Engineer: How does a binder grip a surface where acidic side chains lie among hydrophobic patches and exposed backbone? That is the problem posed by this helix and its neighboring strands, on an archaeal UPF0033 domain-containing protein.

The target sequence is: MGGEKIDLKPLEENRYELDVRGYSCPYPEVFARRALEKIDSGEILELKLDNKPSCERVPLAVEEEGHECLDVDQLEKALWIIRIRKKIN

The starting nanobody is: EVQLVESGGGLVQPGGSLTLSCAASGFTFEFSNMAWYRQAPGKKRELVAGISLVGKTKYMDSVKGRFTISRDNAKNSVYLQMNSLRAEDTAVYYCARVLGIWTGDEDDVTSWGQGTLVTVSS

A model of the two together, with the target as the first chain:
């Protein structure tokens, strides 16, 4: 099963989902950065996570590259959503 | 259930200072971007300053160097220190929870406070 491959899934026009539950640091932030490289300026990445430490690290990492973390939302005990807007050039 | 409650507005002379405060509840404050908007009579509401959930800040050009936005996640509060006030700063100031601080687009505002009036007059 392409276990190293993360499937970037379109949700609707200009929005994409990446599910990285089951991964520990630093992989969620690595995969988020890789996904942001594949989408266009101003588009939204929705990242699914299962742990709070990654929810603290991912926003710092993506903001350091100039993207904008829109929010971090906990929907369930082990389900967090981080919404990221790709930087606009 | 989201509540944003502003305070600290008032009448001040040109050159004076005020500190606005906004107490937030009903959401995870540390994971939200926050901003101050203002609306002068007859004008569109405009972004004054924003502070991201990672602490990055943005200011409109006319307030840069005079205003400072800050946040205290332990107190669920955002502040606007306003120095060297001018007549054109007269407006109702609104605390806002926002999806982004960089565009200044009101469509990014998810929650508004009630507003606090700042009047700069001699």
């Amino acid at each position: 099963m392409g276990g190293e491959k993360i499937d970037l899934k379109p949700l609707e026009e200009n929005r994409y989902e990446l599910d990285v539950r089951g991964y520990s640091c630093p992989y969620p932030e690595v995969f988020a950065r890789r996904a942001l490289e594949k989408i266009d300026s101003g588009e939204i990445l929705e990242l699914k996570l299962d742990n709070k430490p990654s929810c603290e690290r991912v926003p710092l990492a993506v903001e350091e590259e100039g993207h904008e973390c829109l929010d971090v939302d906990q929907l369930e005990k082990a389900l967090w959503i981080i919404r990221i807007r790709k930087k606009i050039n | 259930e989201v509540q944003l409650v502003e305070s600290g507005g008032g009448l001040v002379q040109p050159g004076g200072s005020l500190t606005l405060s906004c107490a937030a509840s009903g959401f995870t404050f540390e994971f939200s971007n926050m901003a101050w908007y203002r609306q002068a009579p007859g004008k569109k509401r405009e972004l004054v300053a924003g502070i991201s959930l990672v602490g990055k800040t943005k200011y409109m050009d006319s307030v840069k160097g005079r205003f400072t936005i800050s946040r205290d996640n332990a107190k669920n509060s955002v502040y606007l220190q306003m120095n060297s006030l001018r007549a054109e700063d007269t407006a109702v100031y609104y605390c806002a929870r926002v999806l982004g601080i960089w565009t200044g687009d009101e469509d990014d505002v998810t929650s508004w406070g009630q507003g606090t009036l700042v009047t700069v007059s001699s």

Analyst: The structures here are computed, so every effect on binding is a prediction rather than a measurement. Numbering runs sequentially along each chain, without an antibody scheme. The starting nanobody is the current lead, and its binding loops are CDR1, CDR2 and CDR3.

Engineer: What happens with methionine in place of Phe31 in CDR1 and glycine in place of Asp108 in CDR3?

Analyst: Predicted binding is far weaker. Phe31 rests against the target's Lys52, Val72 and Trp80, while Asp108 forms a salt bridge with target Arg85. The mutant has no reliable modelled placement, and losing either the ring or the charge could be responsible.

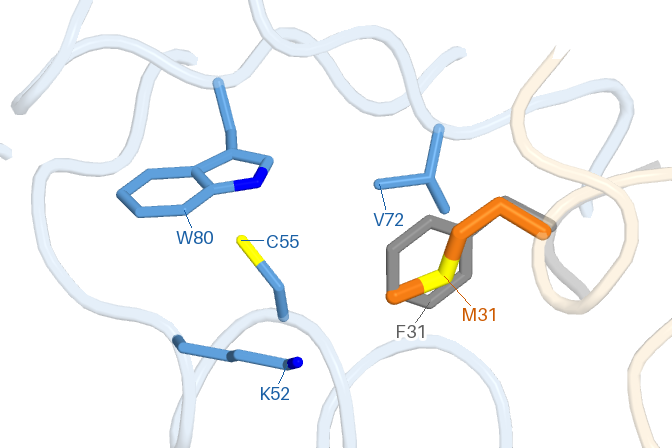
Methionine in place of Phe31 near target Lys52, Val72 and Trp80, with the old side chain gray, the new one orange and target residues blue. The close-ups each come from a single predicted structure, whose polar contacts are dashed; the text goes by what most predictions agree on, which may be fewer bonds.

Engineer: And arginine in place of Asn33 in CDR1, with isoleucine in place of Lys56 in CDR2?

Analyst: That design is predicted to bind much worse. Asn33 hydrogen-bonds to the target backbone at Cys69 and Leu70, and Lys56 does so at Glu63. The new contacts are uncertain. Arginine may be too long for its role, and isoleucine's side chain cannot hydrogen-bond.

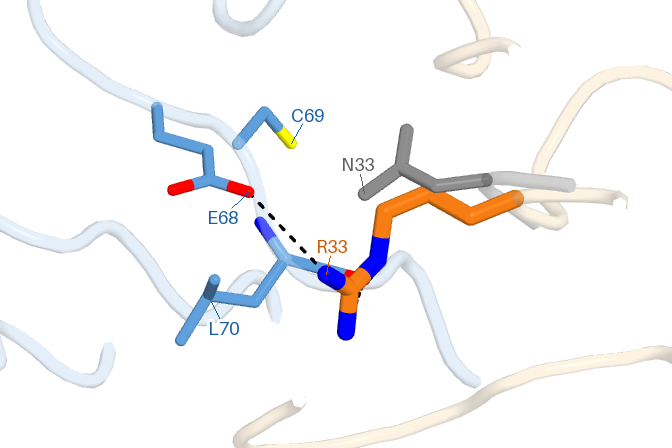
Arginine in place of Asn33, beside target Glu68, Cys69 and Leu70.

Engineer: How about tyrosine in place of Leu53 in CDR2, plus serine in place of Asp108?

Analyst: Predicted affinity is far lower. Leu53 nestles against target Pro59 and Cys69, between helix and strand. Tyrosine might crowd that space, while serine gives up the charge that pairs with target Arg85. No dependable arrangement emerges to distinguish these explanations.

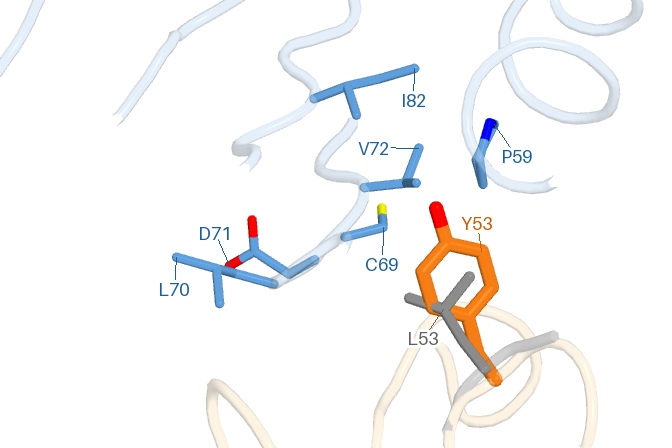
Tyrosine in place of Leu53, laid onto the earlier design's pose near target Pro59, Cys69 and Asp71.

Engineer: What about glutamine in place of Glu30 in CDR1 and methionine in place of Lys56?

Analyst: Predicted binding is about the same, so the current lead stays. The salt bridge from Glu30 to target Lys52 gives way to glancing contact. Met56 still lies against target Glu63 but loses the backbone hydrogen bond, while binder Ser52 gains a hydrogen bond to that glutamate. The lost interactions may be dispensable or compensated.

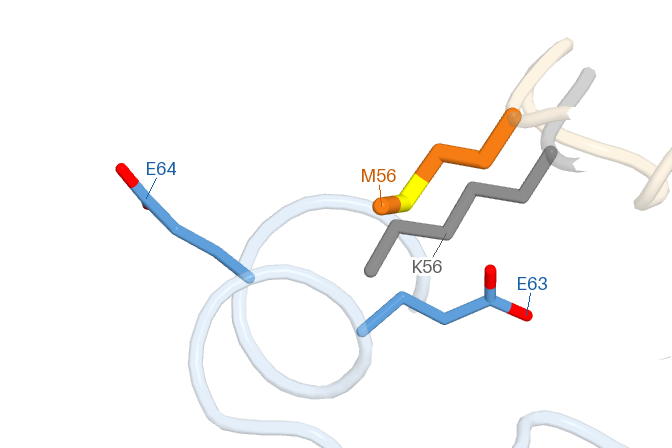
Methionine in place of Lys56, beside target Glu63 and Glu64.

Engineer: Suppose we combine tyrosine in place of Phe31, leucine in place of Val54, tyrosine in place of Lys56 and leucine in place of Asp108.

Analyst: The combination underperforms badly in silico. Val54, in CDR2, fits against the target helix at Pro59, Leu60 and Glu63, where leucine may be too large. The other mutations alter the partners of target Trp80, Glu63 and Arg85. Without a trustworthy complex, I cannot single out a cause.

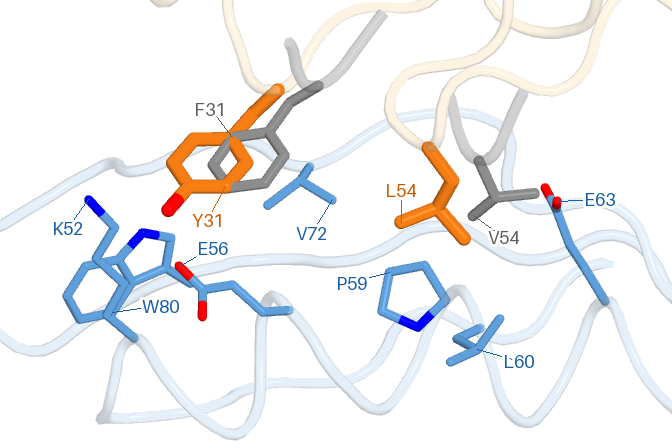
Leucine in place of Val54 and tyrosine in place of Phe31, with target Pro59, Leu60, Glu63, Val72 and Trp80.

Engineer: What does leucine in place of Phe31 do alone?

Analyst: It is predicted to bind far more weakly. Leucine remains hydrophobic, but lacks the broad, flat ring that meets target Val72 and Trp80. Its own placement is unresolved, though the result suggests that hydrophobicity alone is insufficient here.

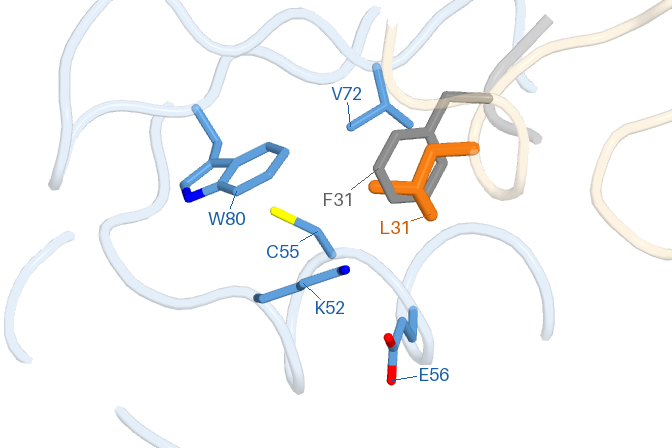
Leucine in place of Phe31, near target Lys52, Val72 and Trp80.

Engineer: And isoleucine in place of Val54?

Analyst: Predicted affinity is lower. Isoleucine keeps valine's branching and adds a carbon, and the model no longer settles on a clear binding position. I infer that there is little spare room against target Pro59, Leu60 and Glu63.

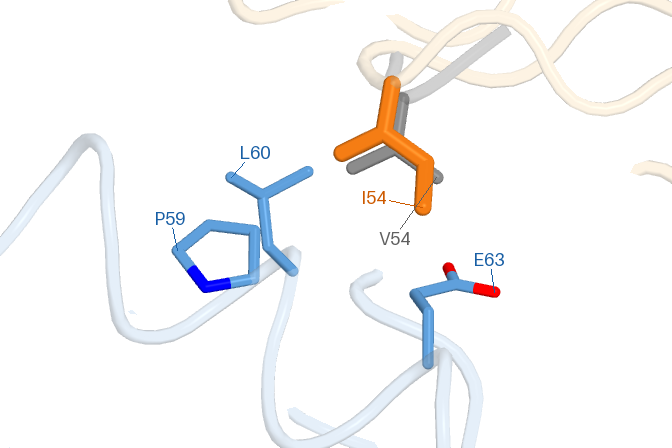
Isoleucine in place of Val54, facing target Pro59, Leu60 and Glu63.

Engineer: How does glycine in place of Leu53 fare?

Analyst: Predicted binding is much weaker. Glycine removes the side chain that covers target Pro59 and Cys69, and may also loosen CDR2. Either effect could explain why no convincing bound arrangement appears.

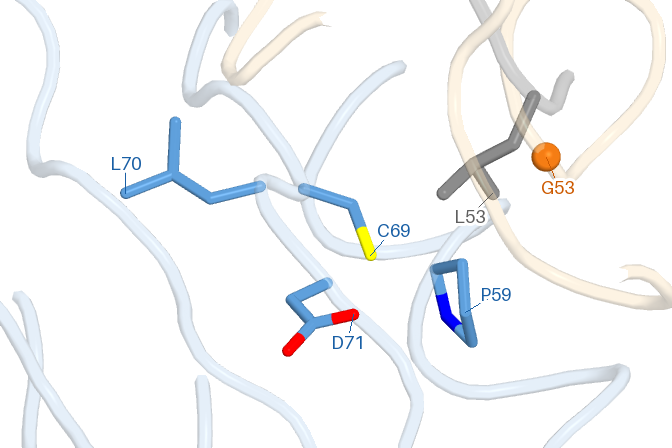
Glycine in place of Leu53, near target Pro59, Cys69 and Asp71.

Engineer: What about tyrosine in place of Leu53 by itself?

Analyst: This is also predicted to bind far worse. Asp108 is intact, so tyrosine alone is enough to do the damage, although its contacts are uncertain. Together with the glycine result, this suggests that the space by target Pro59 and Cys69 suits a medium-sized hydrophobic side chain.

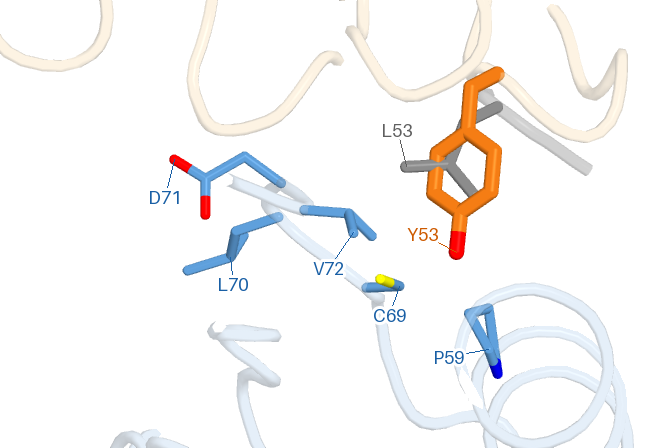
Tyrosine in place of Leu53, near target Pro59, Cys69 and Val72.

Engineer: And threonine in place of Val54?

Analyst: Predicted affinity is essentially unchanged. Threonine has nearly valine's shape, retains the contacts with target Pro59, Leu60 and Glu63, and adds a hydrogen bond to Glu63. That bond may only repay the cost of taking a hydroxyl out of water. The current lead keeps valine.

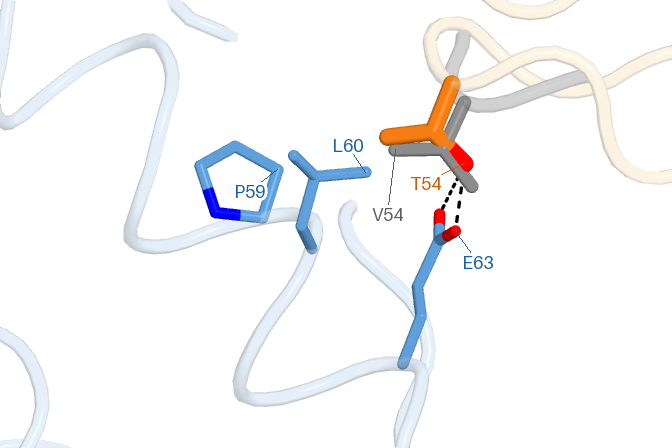
Threonine in place of Val54, facing target Pro59, Leu60 and Glu63.

Engineer: What follows from lysine in place of Ser52 in CDR2 and proline in place of Gly100 in CDR3?

Analyst: The design underperforms by a wide margin in silico. Binder Ser52 only grazes target Glu63, as Gly100 does target Glu68, and the mutant's geometry is unreliable. Those faint contacts explain little. Lysine may lack room, or proline may force an unsuitable loop shape.

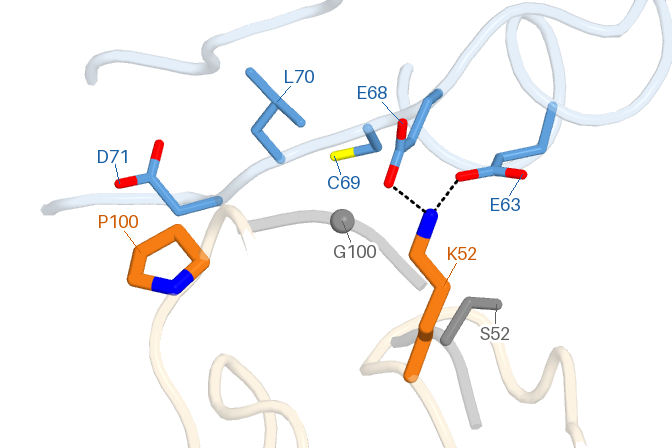
Lysine in place of Ser52 and proline in place of Gly100, with target Glu63, Glu68 and Leu70.

Engineer: Within CDR3, what about glutamate in place of Trp102 and arginine in place of Thr103?

Analyst: Predicted binding is stronger, and this becomes the current lead. Trp102 leans on target Glu68, and Glu102 keeps that contact while adding a hydrogen bond through its own backbone. Thr103 has no stable partner, whereas Arg103 approaches target Arg85, a like charge. The backbone bond may outweigh the repulsion, but neither mutation can be credited separately.

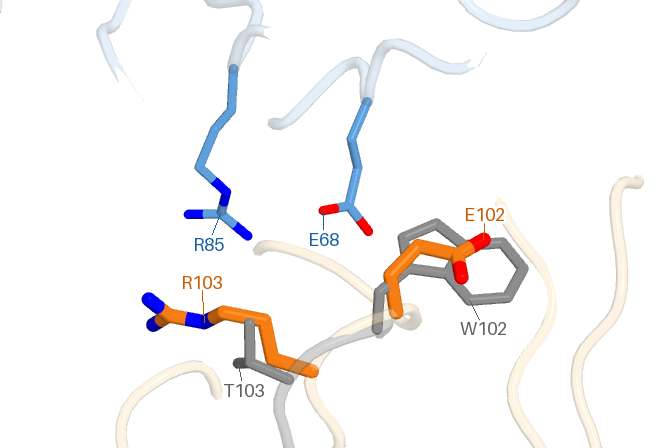
Glutamate in place of Trp102 and arginine in place of Thr103, with target Glu68 and Arg85.

Engineer: On that background, what does glutamate in place of Asp108 do?

Analyst: The design is predicted to bind more tightly, so the mutation is kept. The salt bridge to target Arg85 persists, perhaps with better geometry from the longer side chain. Elsewhere, Glu30 loses its bridge to target Lys52, and Asn33 its bond to the backbone of target Leu70. The contacts alone do not explain the gain.

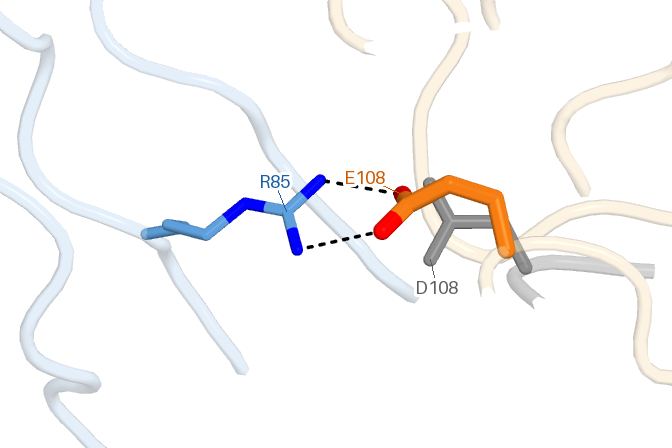
Glutamate in place of Asp108, beside target Arg85.

Engineer: And histidine in place of Ser32 in CDR1?

Analyst: Predicted affinity is higher, making this the current lead. Ser32 has no persistent contact, and histidine merely brushes target Asp71. However, neighboring Phe31 gains a backbone-to-backbone hydrogen bond with target Val72. Histidine may act indirectly, settling the loop against the strand.

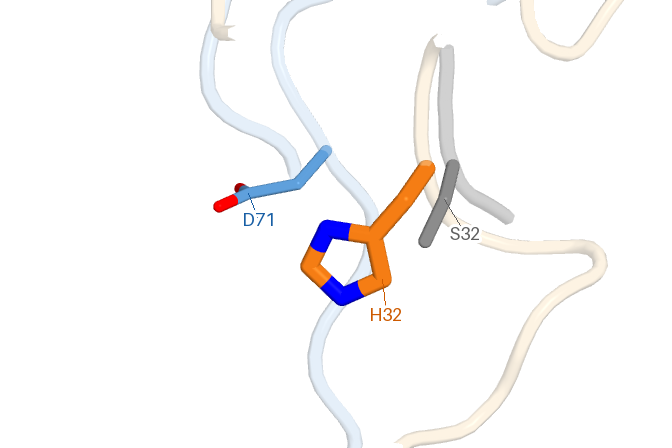
Histidine in place of Ser32, near target Asp71.

Engineer: How about arginine in place of Lys56?

Analyst: It performs comparably in silico, so lysine stays. In the current lead, Lys56 lies against target Glu63, bonds to its backbone and forms a salt bridge with it. Arginine retains only the bridge, which suggests again that the backbone bond is dispensable.

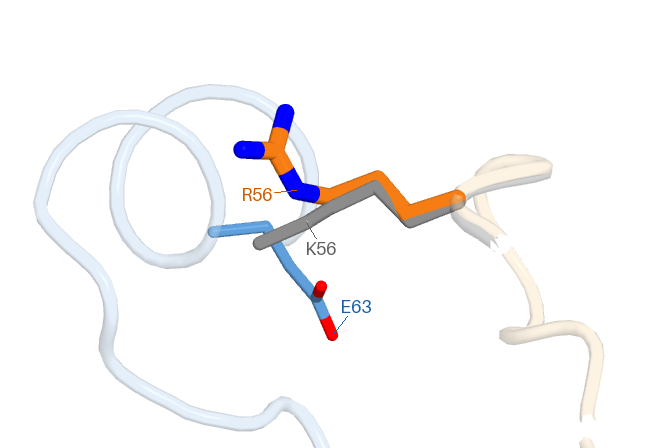
Arginine in place of Lys56, beside target Glu63.

Engineer: What if arginine in place of Lys56 comes with tyrosine in place of Phe31, serine in place of Arg103 and serine in place of Asp105?

Analyst: That design outperforms the current lead in silico, and all four mutations carry forward. Tyr31 keeps the backbone bond and packing with target Val72, and now hydrogen-bonds to target Trp80. Arg56 pairs with target Glu63. Ser103 removes a positive charge from beside target Arg85, while position 105 in CDR3 has no lasting contact before or after. Binder Glu108 also ceases to sit near the like charge of target Glu68.

The new bond and reduced repulsion are plausible contributors, but neither is isolated. Tyrosine is evidently tolerated at position 31 here, despite appearing in an earlier design with much weaker predicted binding.

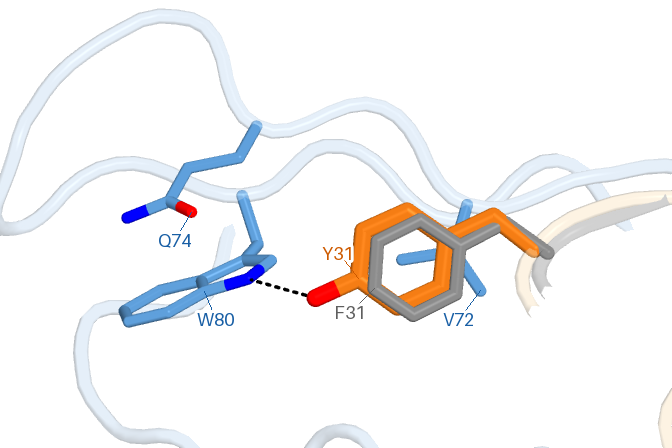
Tyrosine in place of Phe31, with target Val72, Gln74 and Trp80.

Engineer: What does phenylalanine in place of Asn33 give?

Analyst: Predicted binding is far weaker. In the current lead, the amide of Asn33 again bonds to the target backbone at both Cys69 and Leu70. A phenyl ring cannot make those bonds and needs more room, which probably explains why the complex becomes uncertain.

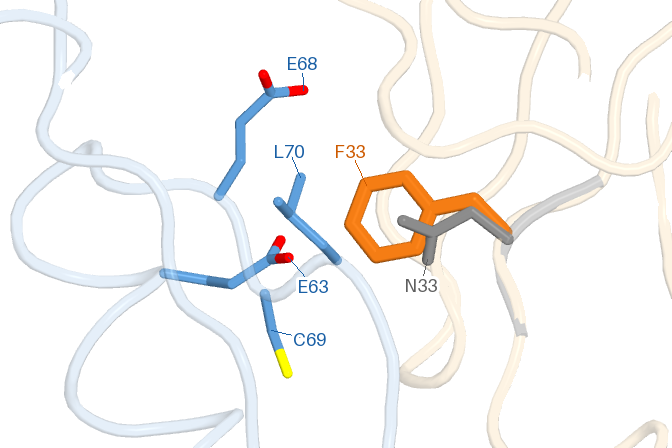
Phenylalanine in place of Asn33, laid onto the earlier design's pose near target Glu68, Cys69 and Leu70.

Engineer: And phenylalanine in place of Tyr31, glycine in place of His32, tyrosine in place of Leu99 and arginine in place of Gly100?

Analyst: That is predicted to bind much worse. CDR1 loses the hydroxyl that bonds to target Trp80 and the histidine near target Asp71. In CDR3, Leu99 and Gly100 only skim the target around Leu70, where larger residues might collide. With no credible placement for the mutant, the cause remains open.

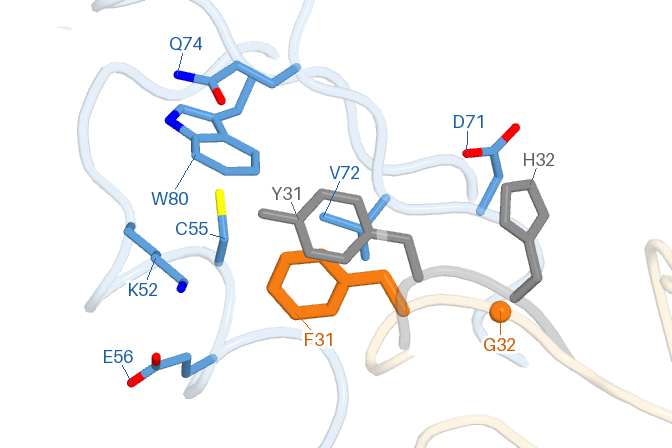
Phenylalanine in place of Tyr31 and glycine in place of His32, with target Asp71, Val72 and Trp80.

Engineer: Which design comes out best overall?

Analyst: The one carrying Tyr31, His32, Arg56, Glu102, Ser103, Ser105 and Glu108. Its predicted binding is far stronger than the starting nanobody's, and its interface is modelled with confidence.

Its sequence is: EVQLVESGGGLVQPGGSLTLSCAASGFTFEYHNMAWYRQAPGKKRELVAGISLVGRTKYMDSVKGRFTISRDNAKNSVYLQMNSLRAEDTAVYYCARVLGIESGSEDEVTSWGQGTLVTVSS

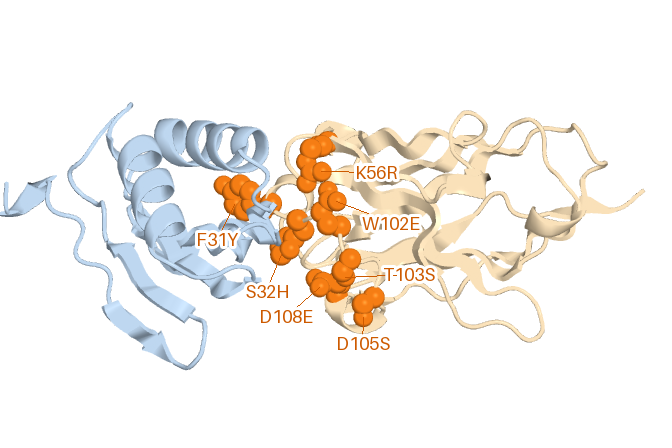
The whole final complex, with the target pale blue, the binder pale orange and side chains that differ from the start as orange spheres.

Engineer: So what does this target want from a binder?

Analyst: The predictions favor hydrogen bonds along its strand, flanked by closely fitted side chains. In CDR1, that means an aromatic residue at 31 against target Val72 and Trp80, histidine at 32, and a small amide at 33 for the target backbone at Cys69 and Leu70.

In CDR2, they favor leucine at 53 and compact valine or threonine at 54, against the helix. Position 56 is more permissive: lysine or arginine pairs with target Glu63, and methionine is tolerated in one combination.

In CDR3, they favor backbone bonds from Ile101 and Glu102 to target Glu68, even though Glu102 brings a like charge close, and an acid at 108 for target Arg85, preferably glutamate.

They argue against losing the ring at 31, putting bulk at 33, enlarging 54, or sharply changing the size of 53. Replacing Gly100 or removing the acid at 108 also looks risky, although that evidence comes only from combined mutations.